Minibinder substitutions against an ABC transporter

The target is an ABC transporter from Lachnospiraceae.

Target sequence: MIQLEHIKKTYGESVIFRDFSLEIQDGEWIELCGNSGVGKTTLLQMMMGFVCQDQGRILGVPKKISAVFQENRLFETFSVRKNLWLASPKESEKKRLEILKAMELFTYADQNVETLSGGQRRRVAIAMMLARNADLYVLDEAFQGLDDEIKEKVMQTVKESLTGKTAIFVTHSESERVFFGGRKVELLLTGNT

Starting binder sequence: MSKKFKKILKKIRKALNGDYKEIQKALEEIIEELLENLDDDDDEEEVLELIDIIFFLFQFYPL

A model of the two together, with the target as the first chain:
């Protein structure tokens, strides 16, 4: 169980969180929504330990986290296969290749990521997120840039793979929100709860 | 942790000083150095711990 208790965070005169509390149960899916983009980023930074809250407590955040962000974070000069290995070196090669097959990337396994299309690079990022065995999964605009047909296949694979896992979703797509069905958590510029 | 891997941790800490692109490039170079200099005497678990640290920083820092 992840617990954020009475979090206060400011940057100079900007109040990001005045008194914010959140509990996330094991295996629960949540959707971060609302008009505070800086609030979403700051929350994730505090959970990951890069930023300290001014007041309150953060408890039970797993050490092992897997994520895909709005911007791709890929080892551009490395092959697709090597990117997945770096995400999941203890996982079997067979499983990593099965994930690549599900992402329609199997035939690109030995190509450097820098040579791929934007949609292929996005699917590499998702594949890396799936390959990593973690206790918390973060999907921040993960499906942006995918063609409609491949997007449906990728989303179904993600849903199946993350069933029973704790996950945080951030998306502007209503259809994605409906598809994953996570509990809504609203982050507003003031009066966050 | 071996002396070799303590030097790599020191390089990782130094790499976190810069903008995002500089940090990413430095971490890629550290990964390449680590993998190119592995030998049979290296502790596999220590190598995997270093890879996990670098991967985590590459993915999340600076978020």
């Amino acid at each position: 169980m992840i617990q954020l208790e009475h979090i206060k965070k400011t940057y100079g005169e900007s109040v990001i969180f005045r008194d914010f509390s959140l509990e996330i149960q094991d295996g629960e899916w949540i959707e971060l929504c609302g008009n505070s983009g800086v609030g979403k980023t700051t929350l994730l930074q505090m959970m990951m330990g890069f930023v300290c809250q001014d007041q309150g407590r953060i408890l039970g955040v797993p050490k092992k986290i897997s994520a895909v962000f709005q911007e791709n974070r890929l080892f551009e000069t490395f092959s697709v296969r090597k990117n997945l290995w770096l995400a999941s070196p203890k996982e079997s090669e067979k499983k990593r290749l099965e994930i690549l097959k599900a992402m329609e990337l199997f035939t690109y396994a030995d190509q450097n990521v820098e040579t791929l299309s934007g949609g292929q690079r996005r699917r590499v990022a998702i594949a890396m997120m799936l390959a990593r065995n973690a206790d918390l999964y973060v999907l921040d605009e993960a499906f942006q840039g995918l063609d409609d047909e491949i997007k449906e296949k990728v989303m179904q694979t993600v849903k199946e793979s993350l069933t029973g896992k704790t996950a945080i979703f951030v998306t502007h797509s209503e259809s994605e929100r409906v598809f994953f069905g996570g509990r809504k958590v609203e982050l507003l510029l003031t009066g966050n709860t | 942790m071996s002396k070799k891997f303590k030097k790599i941790l020191k390089k990782i800490r130094k790499a976190l000083n810069g903008d995002y692109k500089e940090i990413q490039k430095a971490l890629e170079e550290i990964i390449e150095e680590l993998l190119e200099n592995l030998d049979d005497d290296d502790d596999e678990e220590e190598v995997l711990e270093l890879i996990d640290i670098i991967f985590f920083l590459f993915q999340f820092y600076p978020l």

All structures and binding effects here are model predictions, and experiments might show something different.

The starting binder is the initial reference. A mutant with aspartate in place of Glu28, leucine in place of Phe56, alanine in place of Leu57 and tryptophan in place of Tyr61 comes out far behind in the prediction. The shorter Asp28 loses packing against target Phe75 and a hydrogen bond to the backbone of target Glu76. Positions 56 and 61 both leave target Phe50, although the Trp61 backbone gains a hydrogen bond to target Arg73. No single substitution can be blamed.

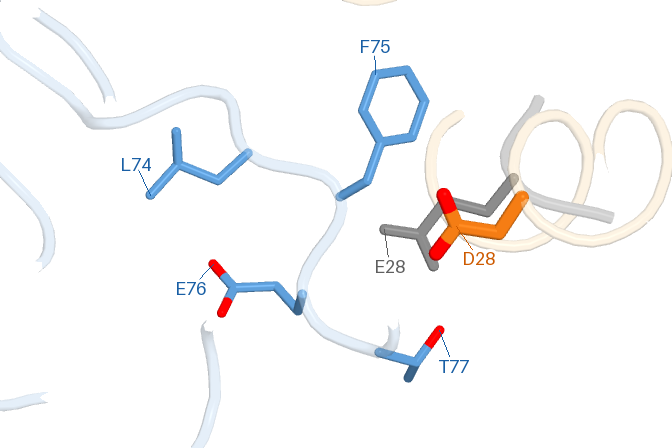
Aspartate (orange) in place of binder Glu28 (gray), with target Leu74, Phe75, Glu76 and Thr77 in blue. In every panel, a dashed line is a polar contact in that particular model; the text goes by what most predictions agree on, which may be fewer bonds.

With tyrosine in place of Glu28, glutamate in place of both Phe55 and Phe60, and glutamine in place of Tyr61, predicted binding is greatly reduced. In the reference, binder Phe55 lies against target Phe75, Leu86, Ala87, Met128 and Arg132, while binder Phe60 covers a nonpolar target patch including Met48, Phe50 and Phe69. Charges probably suit these surfaces poorly, but the model cannot place this mutant reliably, so its contacts are unknown.

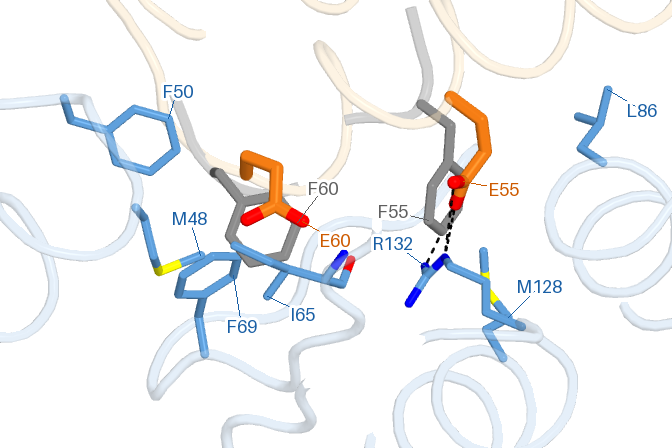
Glutamate in place of binder Phe55 and Phe60, with target Met48, Phe50, Ile65, Phe69, Leu86, Met128 and Arg132.

Valine in place of Ile51, in the binder's third helix, leaves predicted binding about the same. Although a carbon shorter, valine still reaches target Trp85 and Leu86.

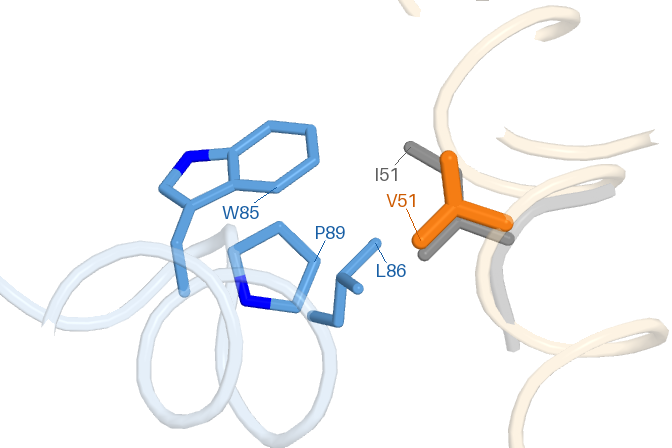
Valine in place of binder Ile51, with target Trp85, Leu86 and Pro89.

Histidine in place of Tyr20, in the binder's second helix, is expected neither to help nor to hurt. Either ring rests against target Arg73, and a new contact between binder Leu63 and target Phe50 brings no evident benefit.

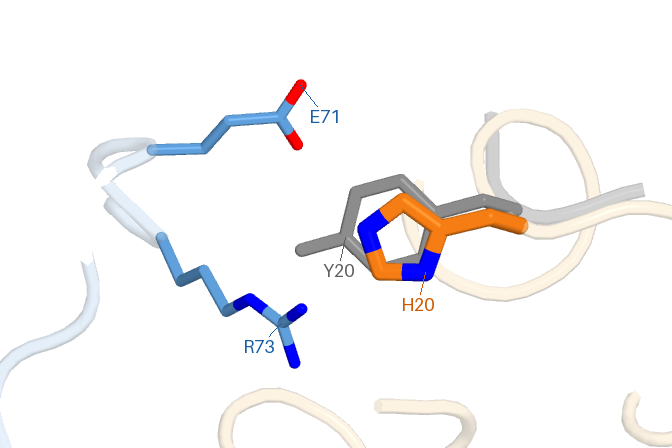
Histidine in place of binder Tyr20, near target Glu71 and Arg73.

Combining leucine in place of Tyr20, methionine in place of Leu35, threonine in place of Ile51 and glutamine in place of Leu57 has little predicted effect. Binder positions 20 and 35 stay against target Arg73 and Trp85, respectively, while Thr51 keeps target Leu86 but loses Trp85. Position 57 gives up a glancing contact with target Phe50, which binder Leu63 now meets. The starting binder remains the reference.

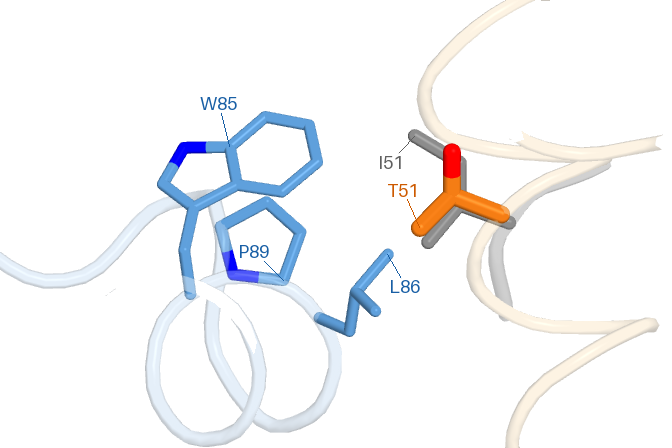
Threonine in place of binder Ile51, with target Trp85, Leu86 and Pro89.

Tryptophan in place of Asp52 is expected to hurt. This aspartate in the binder's third helix forms a salt bridge with target Arg132, which the neutral, bulky indole only grazes. Losing the charge pair probably outweighs a new hydrogen bond from binder Tyr20 to the backbone of target Asn72.

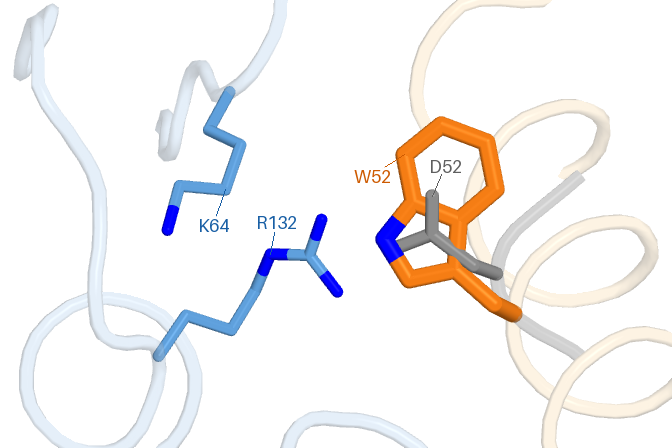
Tryptophan in place of binder Asp52, beside target Lys64 and Arg132.

Asparagine in place of Leu57 is expected to help, and this mutant becomes the reference. The leucine only brushes target Phe50, and asparagine makes no lasting contact with the target. Elsewhere, binder Tyr20 gains hydrogen bonds to the target backbone at Asn72 and Leu74. The benefit may be indirect, since the contacts at position 57 do not explain it.

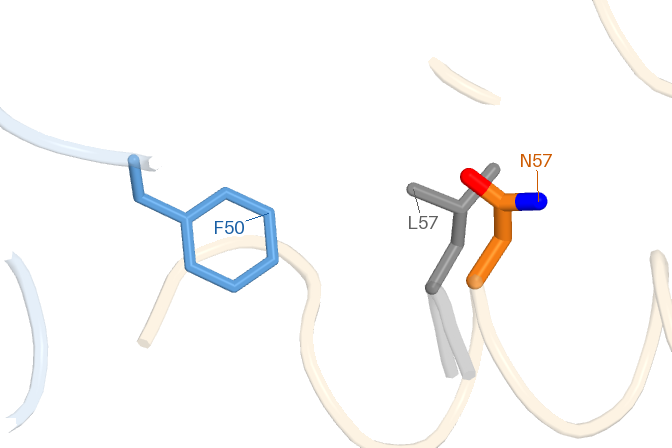
Asparagine in place of binder Leu57, near target Phe50.

Predicted binding is essentially unchanged by methionine in place of Phe60, at the end of the binder's third helix. Methionine loses target Ile65 but keeps Met48, Phe50, Ala67 and Phe69, suggesting that a flexible nonpolar chain can stand in for the ring.

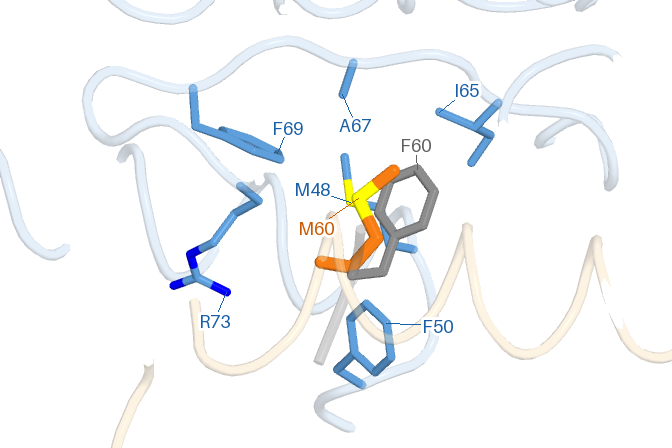
Methionine in place of binder Phe60, with target Met48, Phe50, Ile65, Ala67, Phe69 and Arg73.

A mutant with aspartate in place of Glu32, isoleucine in place of Phe55, valine in place of Gln59 and glutamine in place of Leu63 comes out ahead in the prediction. Binder Asp32 stays against target Phe78 and adds a salt bridge to target Lys82. Binder Ile55 keeps target Leu86 and Ala87, exchanging Met128 and Arg132 for Phe75. Position 59 trades hydrogen bonds with target Arg73 for packing against target Phe75 and Met128. Binder Ile54 also reaches target Phe75, and binder Phe56 gains target Met48.

There are losses too. The binder's terminal Gln63 gives up the leucine's contacts with target Leu44, Gln45, Met48 and Phe69, and binder Phe60 leaves target Met48, Phe50 and Ile65 while gaining Arg132. Fuller nonpolar cover of target Phe75 and the new salt bridge plausibly outweigh these losses, though no substitution is tested alone. All four join Asn57 in the new reference.

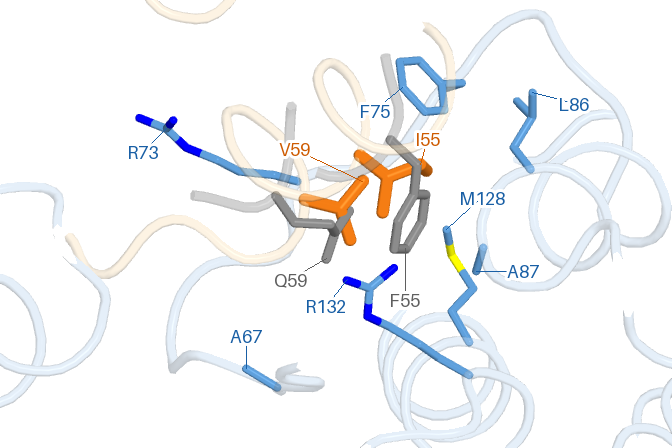
Isoleucine in place of binder Phe55 and valine in place of Gln59, with target residues including Arg73, Phe75, Leu86 and Met128.

The predicted effect of leucine in place of Tyr20, tyrosine in place of Leu27, threonine in place of Phe56 and valine in place of Phe58 is strongly negative. Binder Leu20 lacks tyrosine's hydrogen bond to the backbone of target Asn72, and binder Tyr27 hardly meets target Phe75, where leucine fits closely. Of their former target partners, position 56 keeps only Phe50, and position 58 keeps Phe75 but loses Arg73 and Leu74. Binder Gln24 also leaves target Glu76. A looser fit along this target loop is a likely cause.

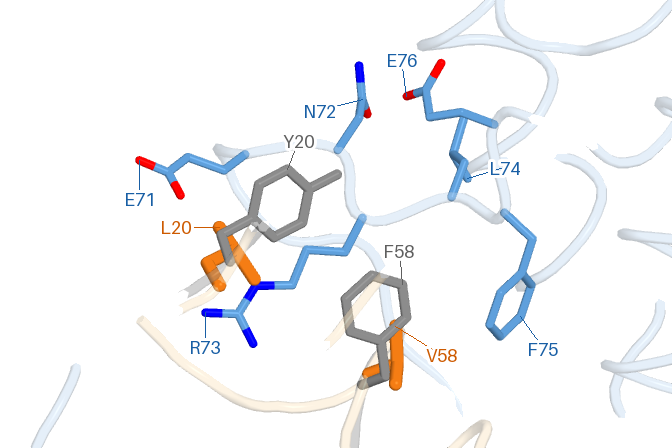
Leucine in place of binder Tyr20 and valine in place of Phe58, along target Glu71 through Glu76.

Threonine in place of Leu27, arginine in place of Glu28, isoleucine in place of Leu35 and proline in place of Phe60 make the design much less likely to bind, by the model. Binder positions 27, 28 and 59 all lose their packing against target Phe75, and the salt bridge from binder Asp32 to target Lys82 disappears. Position 28 still hydrogen-bonds to target Thr77, and position 35 still meets target Trp85. Position 60 shifts from target Ala67 and Arg132 to Glu71 and Arg73. Proline may also distort the helix end, but the individual effects cannot be separated.

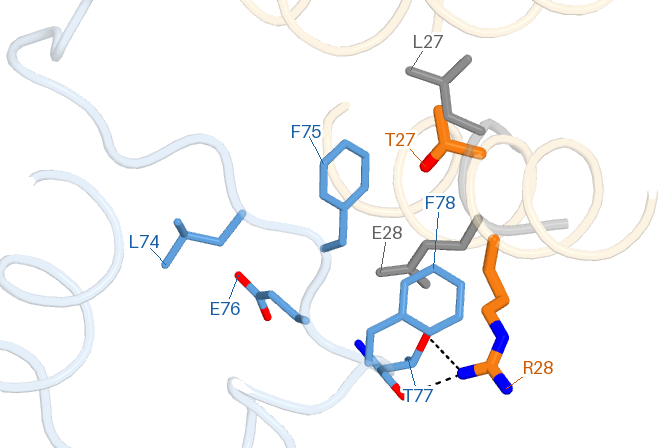
Arginine in place of binder Glu28 and threonine in place of Leu27, along target Leu74 through Phe78.

With glutamate in place of Asp32, asparagine in place of Asp39, aspartate in place of Glu45 and methionine in place of Phe56, the prediction is about level with the reference. Binder positions 32 and 45 lose their salt bridges to target Lys82 and Lys90, position 56 retains only target Phe50, and loop position 39 stays clear of the target. Those bridges may be dispensable, or new contacts may compensate, since binder Phe60 gains target Ser66 and binder Gln63 gains target Arg73.

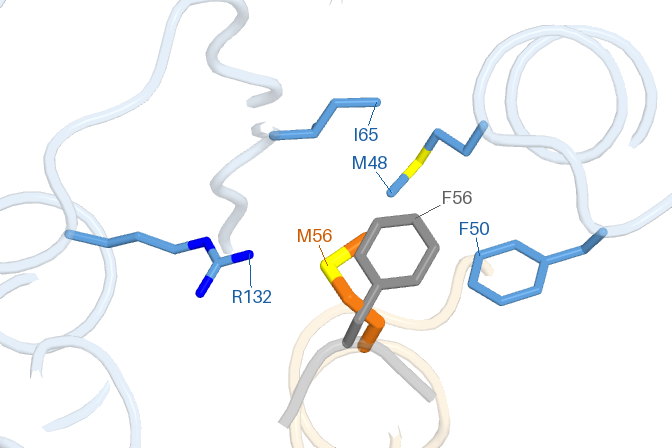
Methionine in place of binder Phe56, with target Met48, Phe50, Ile65 and Arg132.

Glycine in place of Leu27 sharply reduces predicted binding. Without a side chain, this second-helix position scarcely reaches target Phe75. Binder Gln24, Ile54 and Phe58 also lose target Glu76, Phe75 and Arg73, respectively, although binder Tyr61 picks up that arginine. Leucine probably both covers the target's ring and supports nearby packing, which would also fit the mutants carrying tyrosine or threonine here. Glycine may weaken the helix as well.

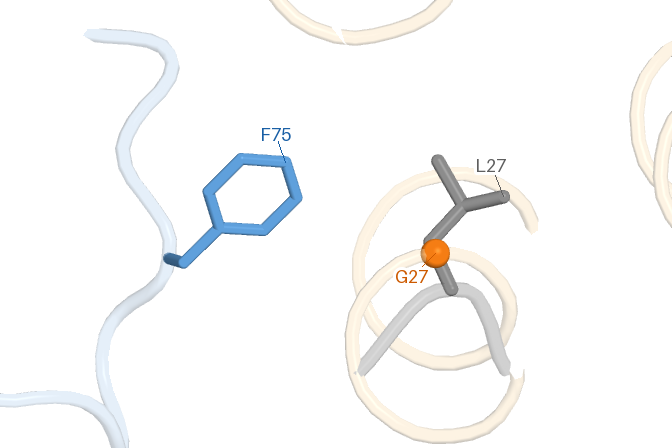
Glycine in place of binder Leu27, beside target Phe75.

Valine in place of Phe56 is roughly neutral in the prediction. The smaller side chain keeps target Phe50 while losing Met48 and Ile65, so the ring's extra reach seems to add little.

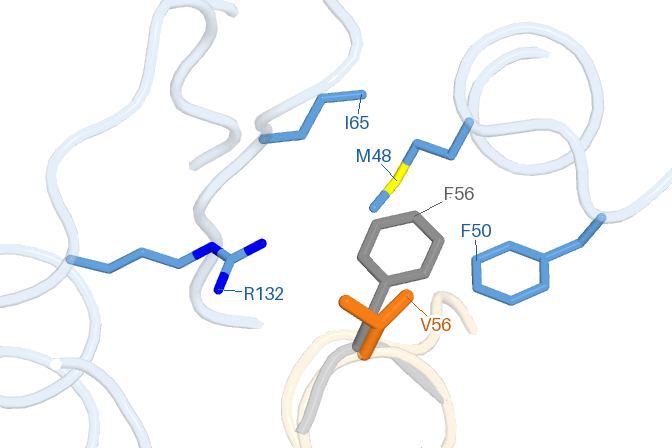
Valine in place of binder Phe56, with target Met48, Phe50, Ile65 and Arg132.

A mutant with phenylalanine in place of Leu48 is about as likely to bind as the reference, by the model. Both side chains lie against target Pro89 and Lys90, and the larger one finds no additional partner.

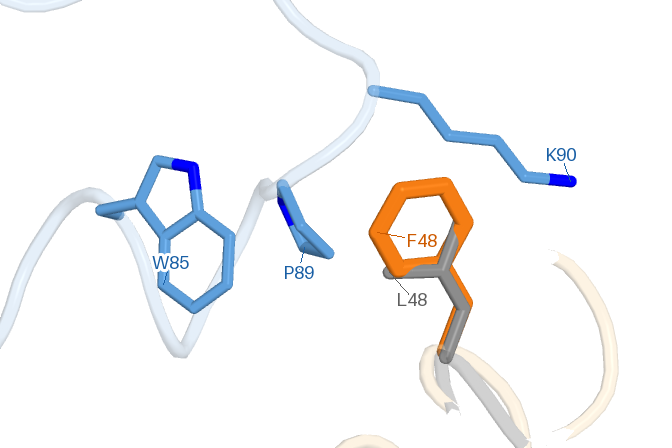
Phenylalanine in place of binder Leu48, with target Trp85, Pro89 and Lys90.

The best design overall has improved predicted binding over the starting binder, from which it differs by Asp32, Ile55, Asn57, Val59 and Gln63.

Final binder sequence: MSKKFKKILKKIRKALNGDYKEIQKALEEIIDELLENLDDDDDEEEVLELIDIIIFNFVFYPQ

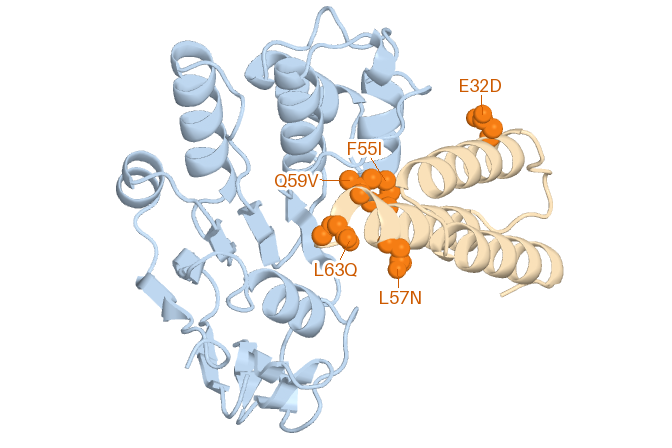
The final complex, with the target pale blue, the binder pale orange and the side chains that differ from the start as orange spheres.

The predictions favor a binder whose second and third helices surround target Phe75 with nonpolar side chains, here Leu27, Ile31, Ile54, Ile55, Phe58 and Val59. Leu27 has the most direct support. Around this core, they favor aspartate at binder position 52, paired with target Lys64 and Arg132, and are consistent with keeping binder Tyr20 and Glu28 for hydrogen bonds to the target's loop backbone. Asparagine is preferred over leucine at position 57, despite making no stable contact.

The model tolerates histidine at binder position 20, phenylalanine at 48, valine at 51 or 56, and methionine at 60, each in the background tested. It disfavors glycine at 27 and tryptophan at 52. Replacing Glu28, shrinking Phe58, and putting glutamate at 55 and 60 or proline at 60 also look worth avoiding, although that evidence comes only from mutants with several substitutions.